The target is the Regulator of ribonuclease activity B domain-containing protein from Actinomycetes.

Target sequence: MRSRDNSTGWLRRLFGSRQPAPLDQDRPDLVVVASSFDDVEACSTALDRAAAEDPRWDADAEAVLRHHLRLPASSVADAVSIAAQDGYRPQDADGPASPAEDGATVGLVLQRVQILDALHCSQERSRMAGLAQRLGGSVDGWDATQPARESDPPGD

Starting minibinder sequence: NDEDIDEKLEIFYRLAYKYLKDRSRRNLRRFKRYYRYLVRVLRRRGFRRLLIIVINTFYRVIGQ

Here is the predicted structure of the unmutated complex.
Amino acid sequence: MRSRDNSTGWLRRLFGSRQPAPLDQDRPDLVVVASSFDDVEACSTALDRAAAEDPRWDADAEAVLRHHLRLPASSVADAVSIAAQDGYRPQDADGPASPAEDGATVGLVLQRVQILDALHCSQERSRMAGLAQRLGGSVDGWDATQPARESDPPGD
Amino acid sequence: NDEDIDEKLEIFYRLAYKYLKDRSRRNLRRFKRYYRYLVRVLRRRGFRRLLIIVINTFYRVIGQ
Repeated sequence: MRSRDNSTGWLRRLFGSRQPAPLDQDRPDLVVVASSFDDVEACSTALDRAAAEDPRWDADAEAVLRHHLRLPASSVADAVSIAAQDGYRPQDADGPASPAEDGATVGLVLQRVQILDALHCSQERSRMAGLAQRLGGSVDGWDATQPARESDPPGD
Repeated sequence: NDEDIDEKLEIFYRLAYKYLKDRSRRNLRRFKRYYRYLVRVLRRRGFRRLLIIVINTFYRVIGQ
């Protein structure tokens, strides 16, 4: 039995056309609502801050969760293939202009749509830390985007 | 054997979710026991960043 992502496919089968369309990851109005590039900061701390600051994270809406990895260029295809099993895609379909040489380190952003909470964010952060280490790289941090809202306070 | 780490993480997070939903002594004991095991595995294999994430997650869950 193949492992499958039950968070999205199962719900669509049960609820059909009553479910709203998933958040479009390519929307031009996505803004960063949460981030942490400090490896000792708990996801709960970052999300508490995101709920209190502008642009404000909406905990009840989907977000695009993004992980910022650094990997040997030779490992990027494996990272993308492995992460795809958990519903991740690379942010940049063309990829950064790759140095062709082995040993060159490149950035990779892997992202997926989900509703965020502290424990789910921690779980995905753990998954990405394990993936990066397995492939000889590291994770710089994570962030999350949501569509900009008209009711946001003036952003002076 | 590094692929094995993903399975261990799934168990860790499953036990965390179970304890969050039902804060019984039994669920805490199972979660804490697995946490201690997972920490030993991560230290032995040099998974420093993952170790930090797991430690922080554990203490946040039990302190809620």

All structures and binding outcomes described here are computational predictions, and none comes from an assay.

The first design makes the edit L9F in helix 1 of the binder, where the leucine rests against target S126. The result is a large predicted loss, and the starting sequence remains the parent sequence. The model finds no dependable placement for the variant, which suggests that a rigid aromatic ring does not fit the space the leucine occupies.

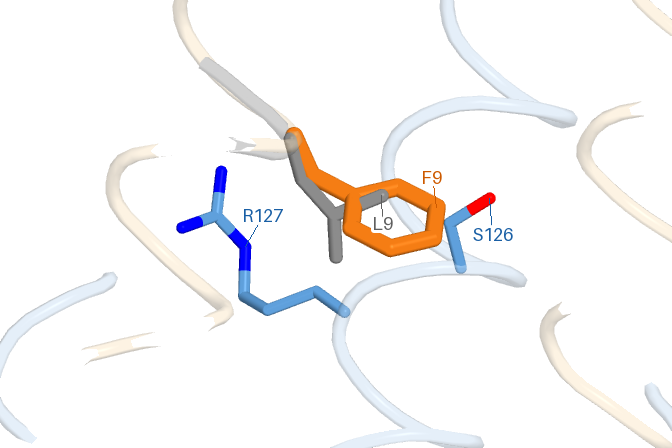
L9F laid onto the parent pose near target S126 and R127, with the old side chain gray, the new one orange and target residues blue. These views use one predicted model apiece and draw its polar contacts as dashes; the description keeps to bonds found in a majority of the models.

Y13F removes the hydroxyl from a helix 1 tyrosine that lies across target L119, S122, Q123 and S126, hydrogen bonding to S126 and to the backbone of S122. This design is far less likely to bind, by the model, and has no well-defined complex. Since phenylalanine keeps the ring, the hydroxyl and its hydrogen bonds are the probable missing ingredient.

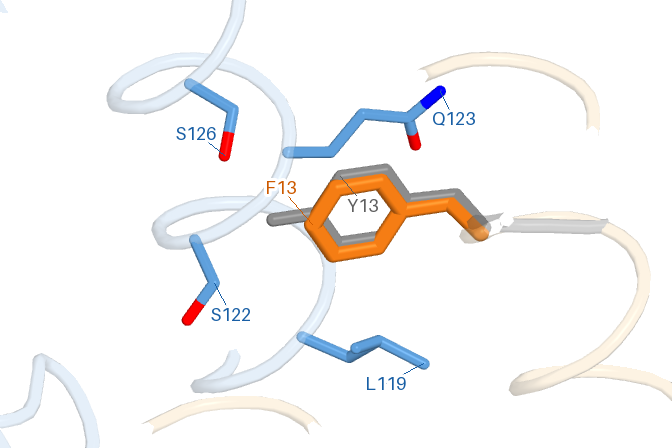
Y13F overlaid on the parent pose, with target L119, S122, Q123 and S126.

In binder helix 3, I53W replaces an isoleucine that sits against target R125 and S126. The design underperforms badly in silico. No reliable binding geometry emerges, plausibly because the indole is too bulky to lie between the binder and the target helix.

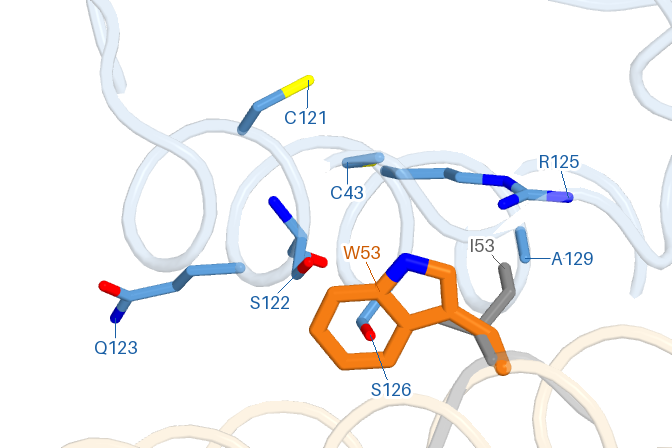
I53W placed on the parent pose, among target residues including S122, R125, S126 and A129.

The next design pairs Y17E with F47A. Binder Y17, in helix 1, touches target L119 and H120 and hydrogen bonds to the latter, while F47, in a binder loop, leans on target Q133. Together the edits are predicted to be very damaging, and the binder cannot be placed with any certainty. Removing aromatic surface at two separate sites may cost too much packing, but this design cannot apportion the blame.

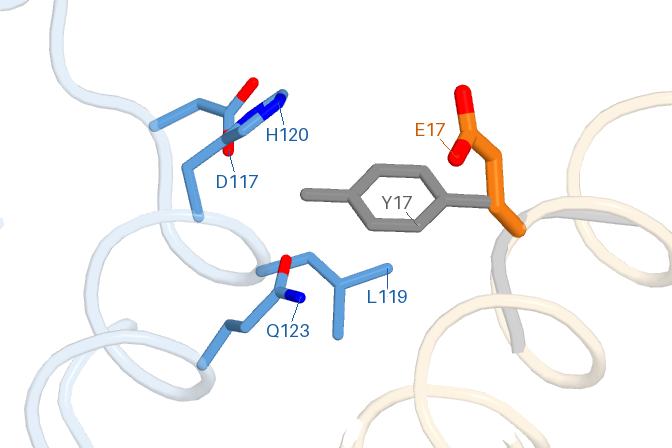
Y17E superimposed on the parent pose, beside target D117, L119, H120 and Q123.

D2H and L50I also come together. Binder D2, at the start of helix 1, contacts target R134, and L50, in helix 3, lies against target S126 and A129. A large predicted loss follows, with no settled pose to inspect. Histidine removes a negative charge near an arginine, and isoleucine moves a side-chain branch closer to the backbone; either change could be responsible.

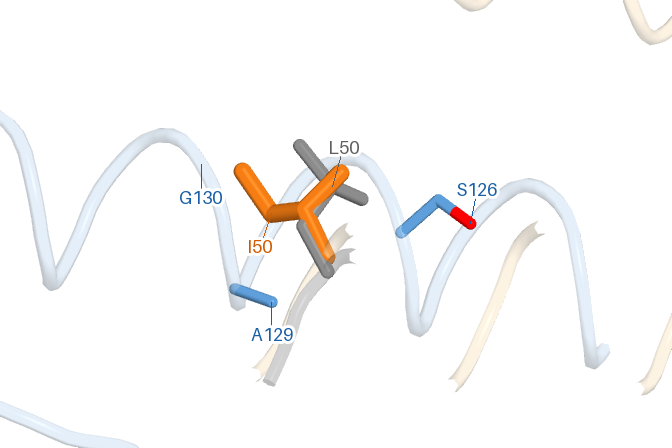
L50I laid onto the parent pose, with target S126, A129 and G130.

R60D reverses a charge late in helix 3, where the arginine touches target A42 and hydrogen bonds to target S44 and T45. The modelled interface improves, and R60D enters the parent sequence. Of those contacts, the aspartate keeps only the bond to S44, so the contacts alone do not explain the gain. A short side chain may reach the serine with less loss of freedom, or it may help to reduce the binder's considerable positive charge.

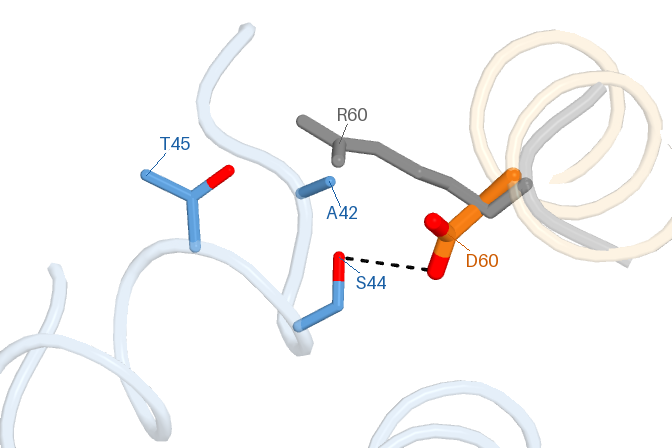
R60D beside target A42, S44 and T45.

Y13H alters the binder tyrosine that covers target L119, S122, Q123 and S126, and that in this parent hydrogen bonds to S126 and the backbones of S122 and Q123. By the model, binding becomes much less likely, and no trustworthy pose is found. Histidine can form hydrogen bonds, but its smaller ring probably cannot deliver them as far out as the tyrosine hydroxyl does.

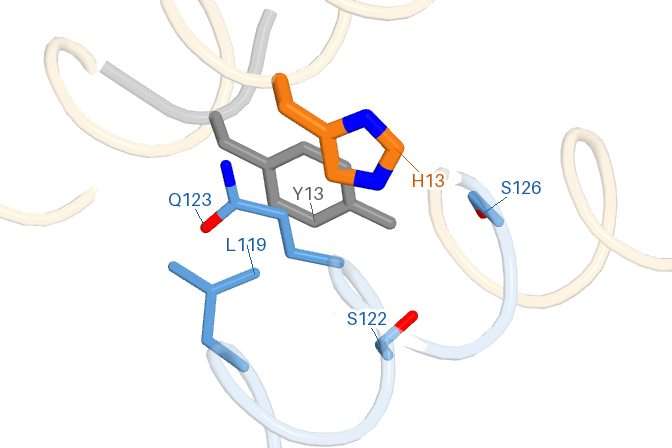
Y13H with target L119, S122, Q123 and S126.

I53E puts a carboxylate in place of the isoleucine lying against target R125 and S126. The modelled interface deteriorates sharply, although the new contacts look attractive. The glutamate touches target S122 and R125, with a hydrogen bond to the first and a salt bridge to the second, and binder Y13 gains a further bond to S122. These interactions apparently do not repay the cost of stripping water from a charge and giving up hydrophobic packing.

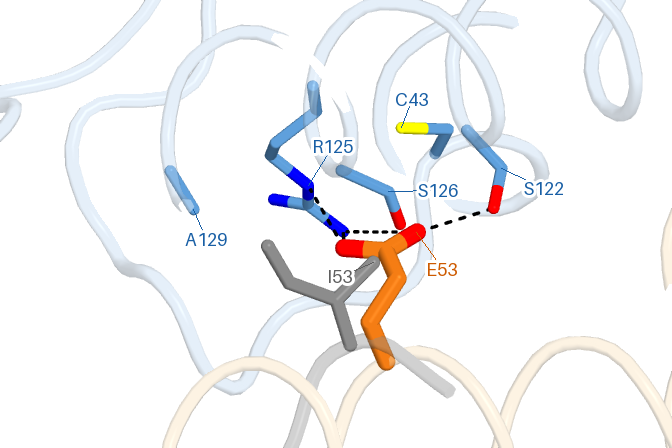
I53E among target C43, S122, R125, S126 and A129.

I53K places a positive charge at the same site, again replacing the isoleucine next to target R125 and S126. The edit is predicted to be highly damaging and leaves no credible docked arrangement. Repulsion from R125 may contribute, but the failure of both charges and of tryptophan points more simply to a need for a compact nonpolar side chain.

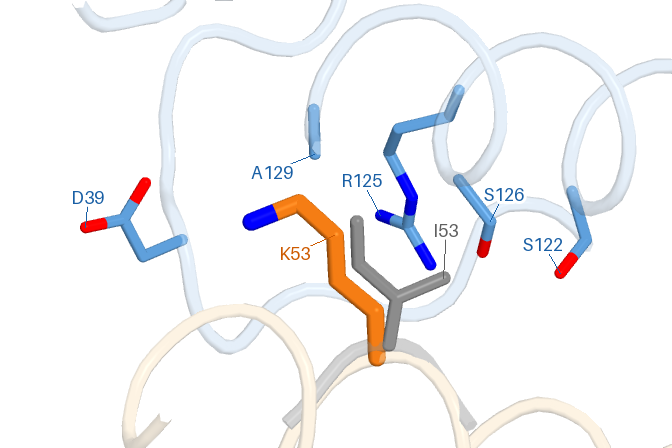
I53K with target D39, S122, R125, S126 and A129.

N56D and D60E alter neighbouring turns of helix 3, where N56 hydrogen bonds to the backbone of target V40 and D60 to target S44. The pair underperforms the parent sequence in silico and is not kept. E60 preserves the S44 bond, but D56 only grazes V40, and binder R49 loses its bond to the backbone of target V139. Aspartate lacks the amide donor of asparagine, which could explain the loss, although the longer acid at position 60 may share in it.

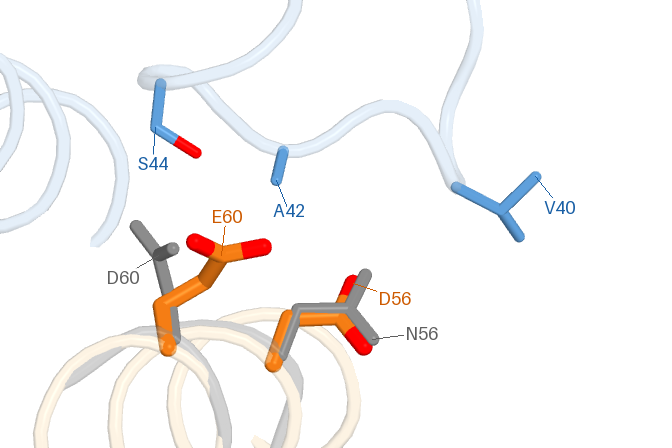
N56D and D60E near target V40, A42 and S44.

R49K changes an arginine early in helix 3 that forms a salt bridge with target D39 and a hydrogen bond to the backbone of target V139. The design is more likely to bind, by the model, and becomes the parent sequence. Lysine retains both interactions and also nestles against D39, so its slimmer end may fit this site better than a broad guanidinium group.

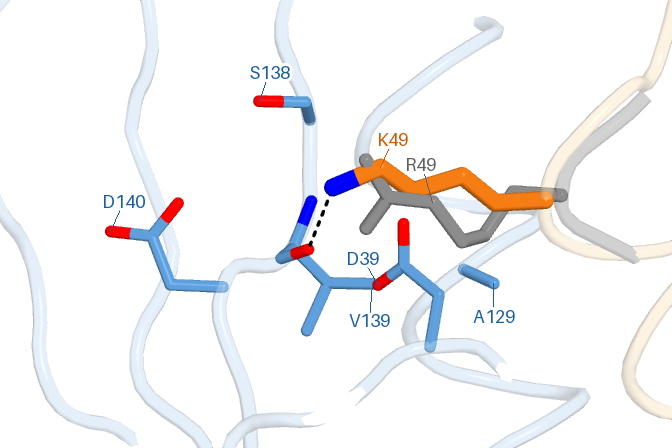
R49K with target D39, A129, S138, V139 and D140.

D6S replaces the helix 1 aspartate that forms a salt bridge with target R134. The edit is predicted to be tolerated, with no clear advantage, and is not carried forward. Serine makes no persistent contact with the target, while binder N56 picks up a contact with target A42. The salt bridge seems to contribute little, as is common for ion pairs exposed to water.

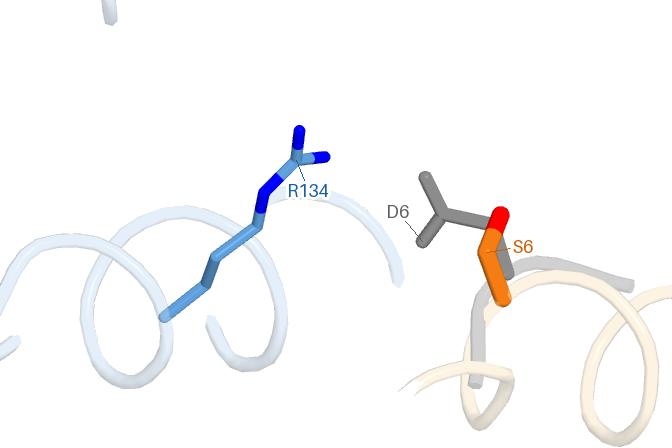
D6S beside target R134.

L20V shortens a helix 1 leucine that, in the current parent, only brushes target L119. Predicted binding is essentially unchanged, and the leucine stays. Valine makes the same glancing contact, consistent with a position at the rim where exact shape matters little.

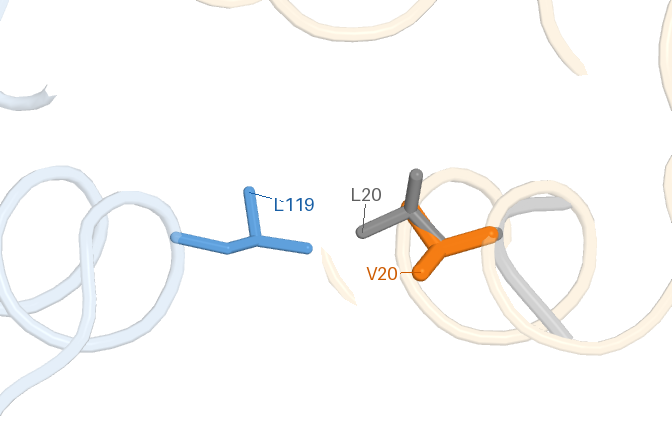
L20V beside target L119.

L50Y introduces an aromatic ring where the helix 3 leucine meets target S126 and A129. The predicted loss is large. Tyrosine lies against target A129 and G130 and hydrogen bonds to the G130 backbone; binder Y13 and T57 gain bonds to target S122, and binder N56 reaches target A42. However, neither position 50 nor binder L9 now touches S126, and the backbone of binder G46 loses its bond to target Q133. The larger ring probably shifts the helices out of a close fit that added hydrogen bonds cannot replace.

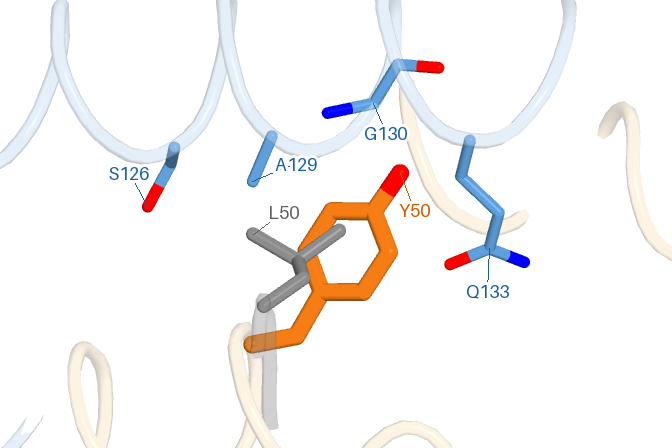
L50Y with target S126, A129, G130 and Q133.

Y13L substitutes an aliphatic side chain for the tyrosine that spans target L119, S122, Q123 and S126 and bonds to S126 and the S122 backbone. In silico the design falls far behind the parent sequence, with no dependable pose. Taken with the phenylalanine and histidine variants, this suggests that the site needs both the reach of the ring and the hydroxyl at its tip.

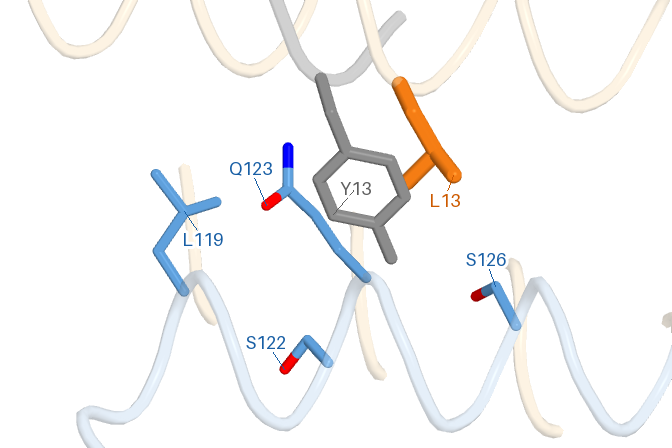
Y13L with target L119, S122, Q123 and S126.

V61M lengthens a residue near the end of helix 3 that is only just within reach of target L119. The modelled interface neither improves nor deteriorates appreciably, so valine is retained. Methionine does make fuller contact with L119, but the cost of ordering its flexible chain may cancel the benefit.

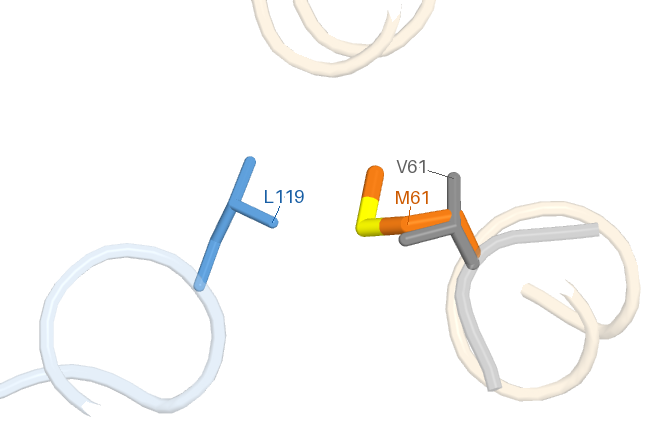
V61M beside target L119.

Y17E is next combined with K49Q. In the parent, binder Y17 touches target L119 and H120 and hydrogen bonds to H120 and Q123, while K49 lies against target D39, forms a salt bridge with it and bonds to the backbone of target V139. The combination is predicted to be advantageous, and both edits are kept.

E17 retains only the contact with L119. Q49 exchanges the salt bridge for a hydrogen bond to D39, keeps the V139 backbone bond and fits against target D39, Q133 and V139. The backbones of binder Q49 and L50 now bond to Q133 in place of binder G46. Binder N56 and D60 gain packing against target V40 and A42, respectively, while binder A16 and I52 lose theirs against target L119 and V40. The richer network around Q49 is a plausible source of the gain, though neither edit is tested alone. Y17E is evidently acceptable here, which casts suspicion on F47A in the earlier pair without isolating it.

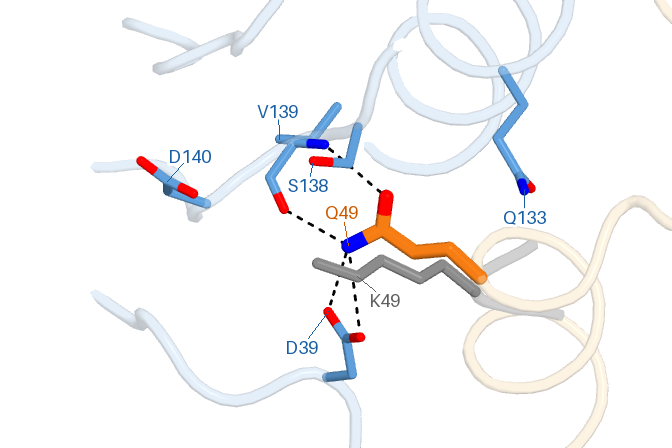
K49Q among target D39, Q133, S138, V139 and D140.

This design is the best of the series. It differs from the start by Y17E, R49Q and R60D, outperforms it in silico by a wide margin and has a well-defined predicted interface.

Final sequence: NDEDIDEKLEIFYRLAEKYLKDRSRRNLRRFKRYYRYLVRVLRRRGFRQLLIIVINTFYDVIGQ

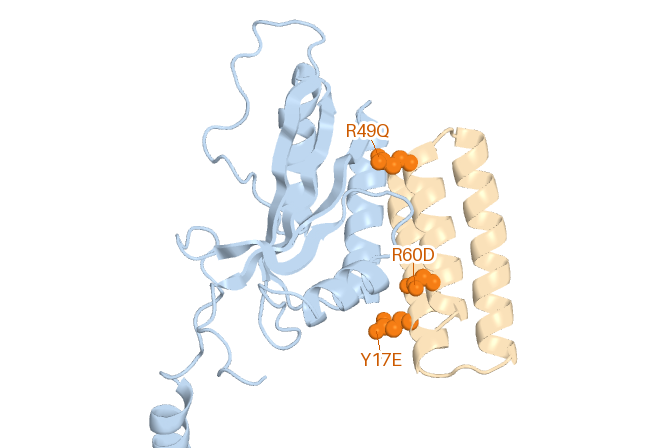
The whole final complex, with the target pale blue, the binder pale orange and the side chains that differ from the start as orange spheres.

The predictions favor a binder whose helices 1 and 3 fit closely against the helical stretch of the target from L119 to R134. The clearest requirement is tyrosine at binder position 13, with its ring on that surface and its hydroxyl reaching target S126 and the S122 backbone. Around it, medium-sized aliphatic side chains are preferred: leucine at 9 and 50, and isoleucine at 53. Aromatic replacements at these three positions, and either charge at 53, are best avoided, even when they offer new polar contacts.

Where helix 3 meets target D39 to S44 and V139, the predictions favor polar side chains smaller than arginine. Aspartate suits binder position 60, and position 49 does better with lysine, and better again with glutamine when E17 accompanies it. Binder F47 and N56 are prudent to keep, although the evidence for each comes from paired edits. Binder positions 6, 20 and 61 tolerate the edits tried, and neither the salt bridge to target R134 nor extra packing against target L119 makes much difference to predicted binding.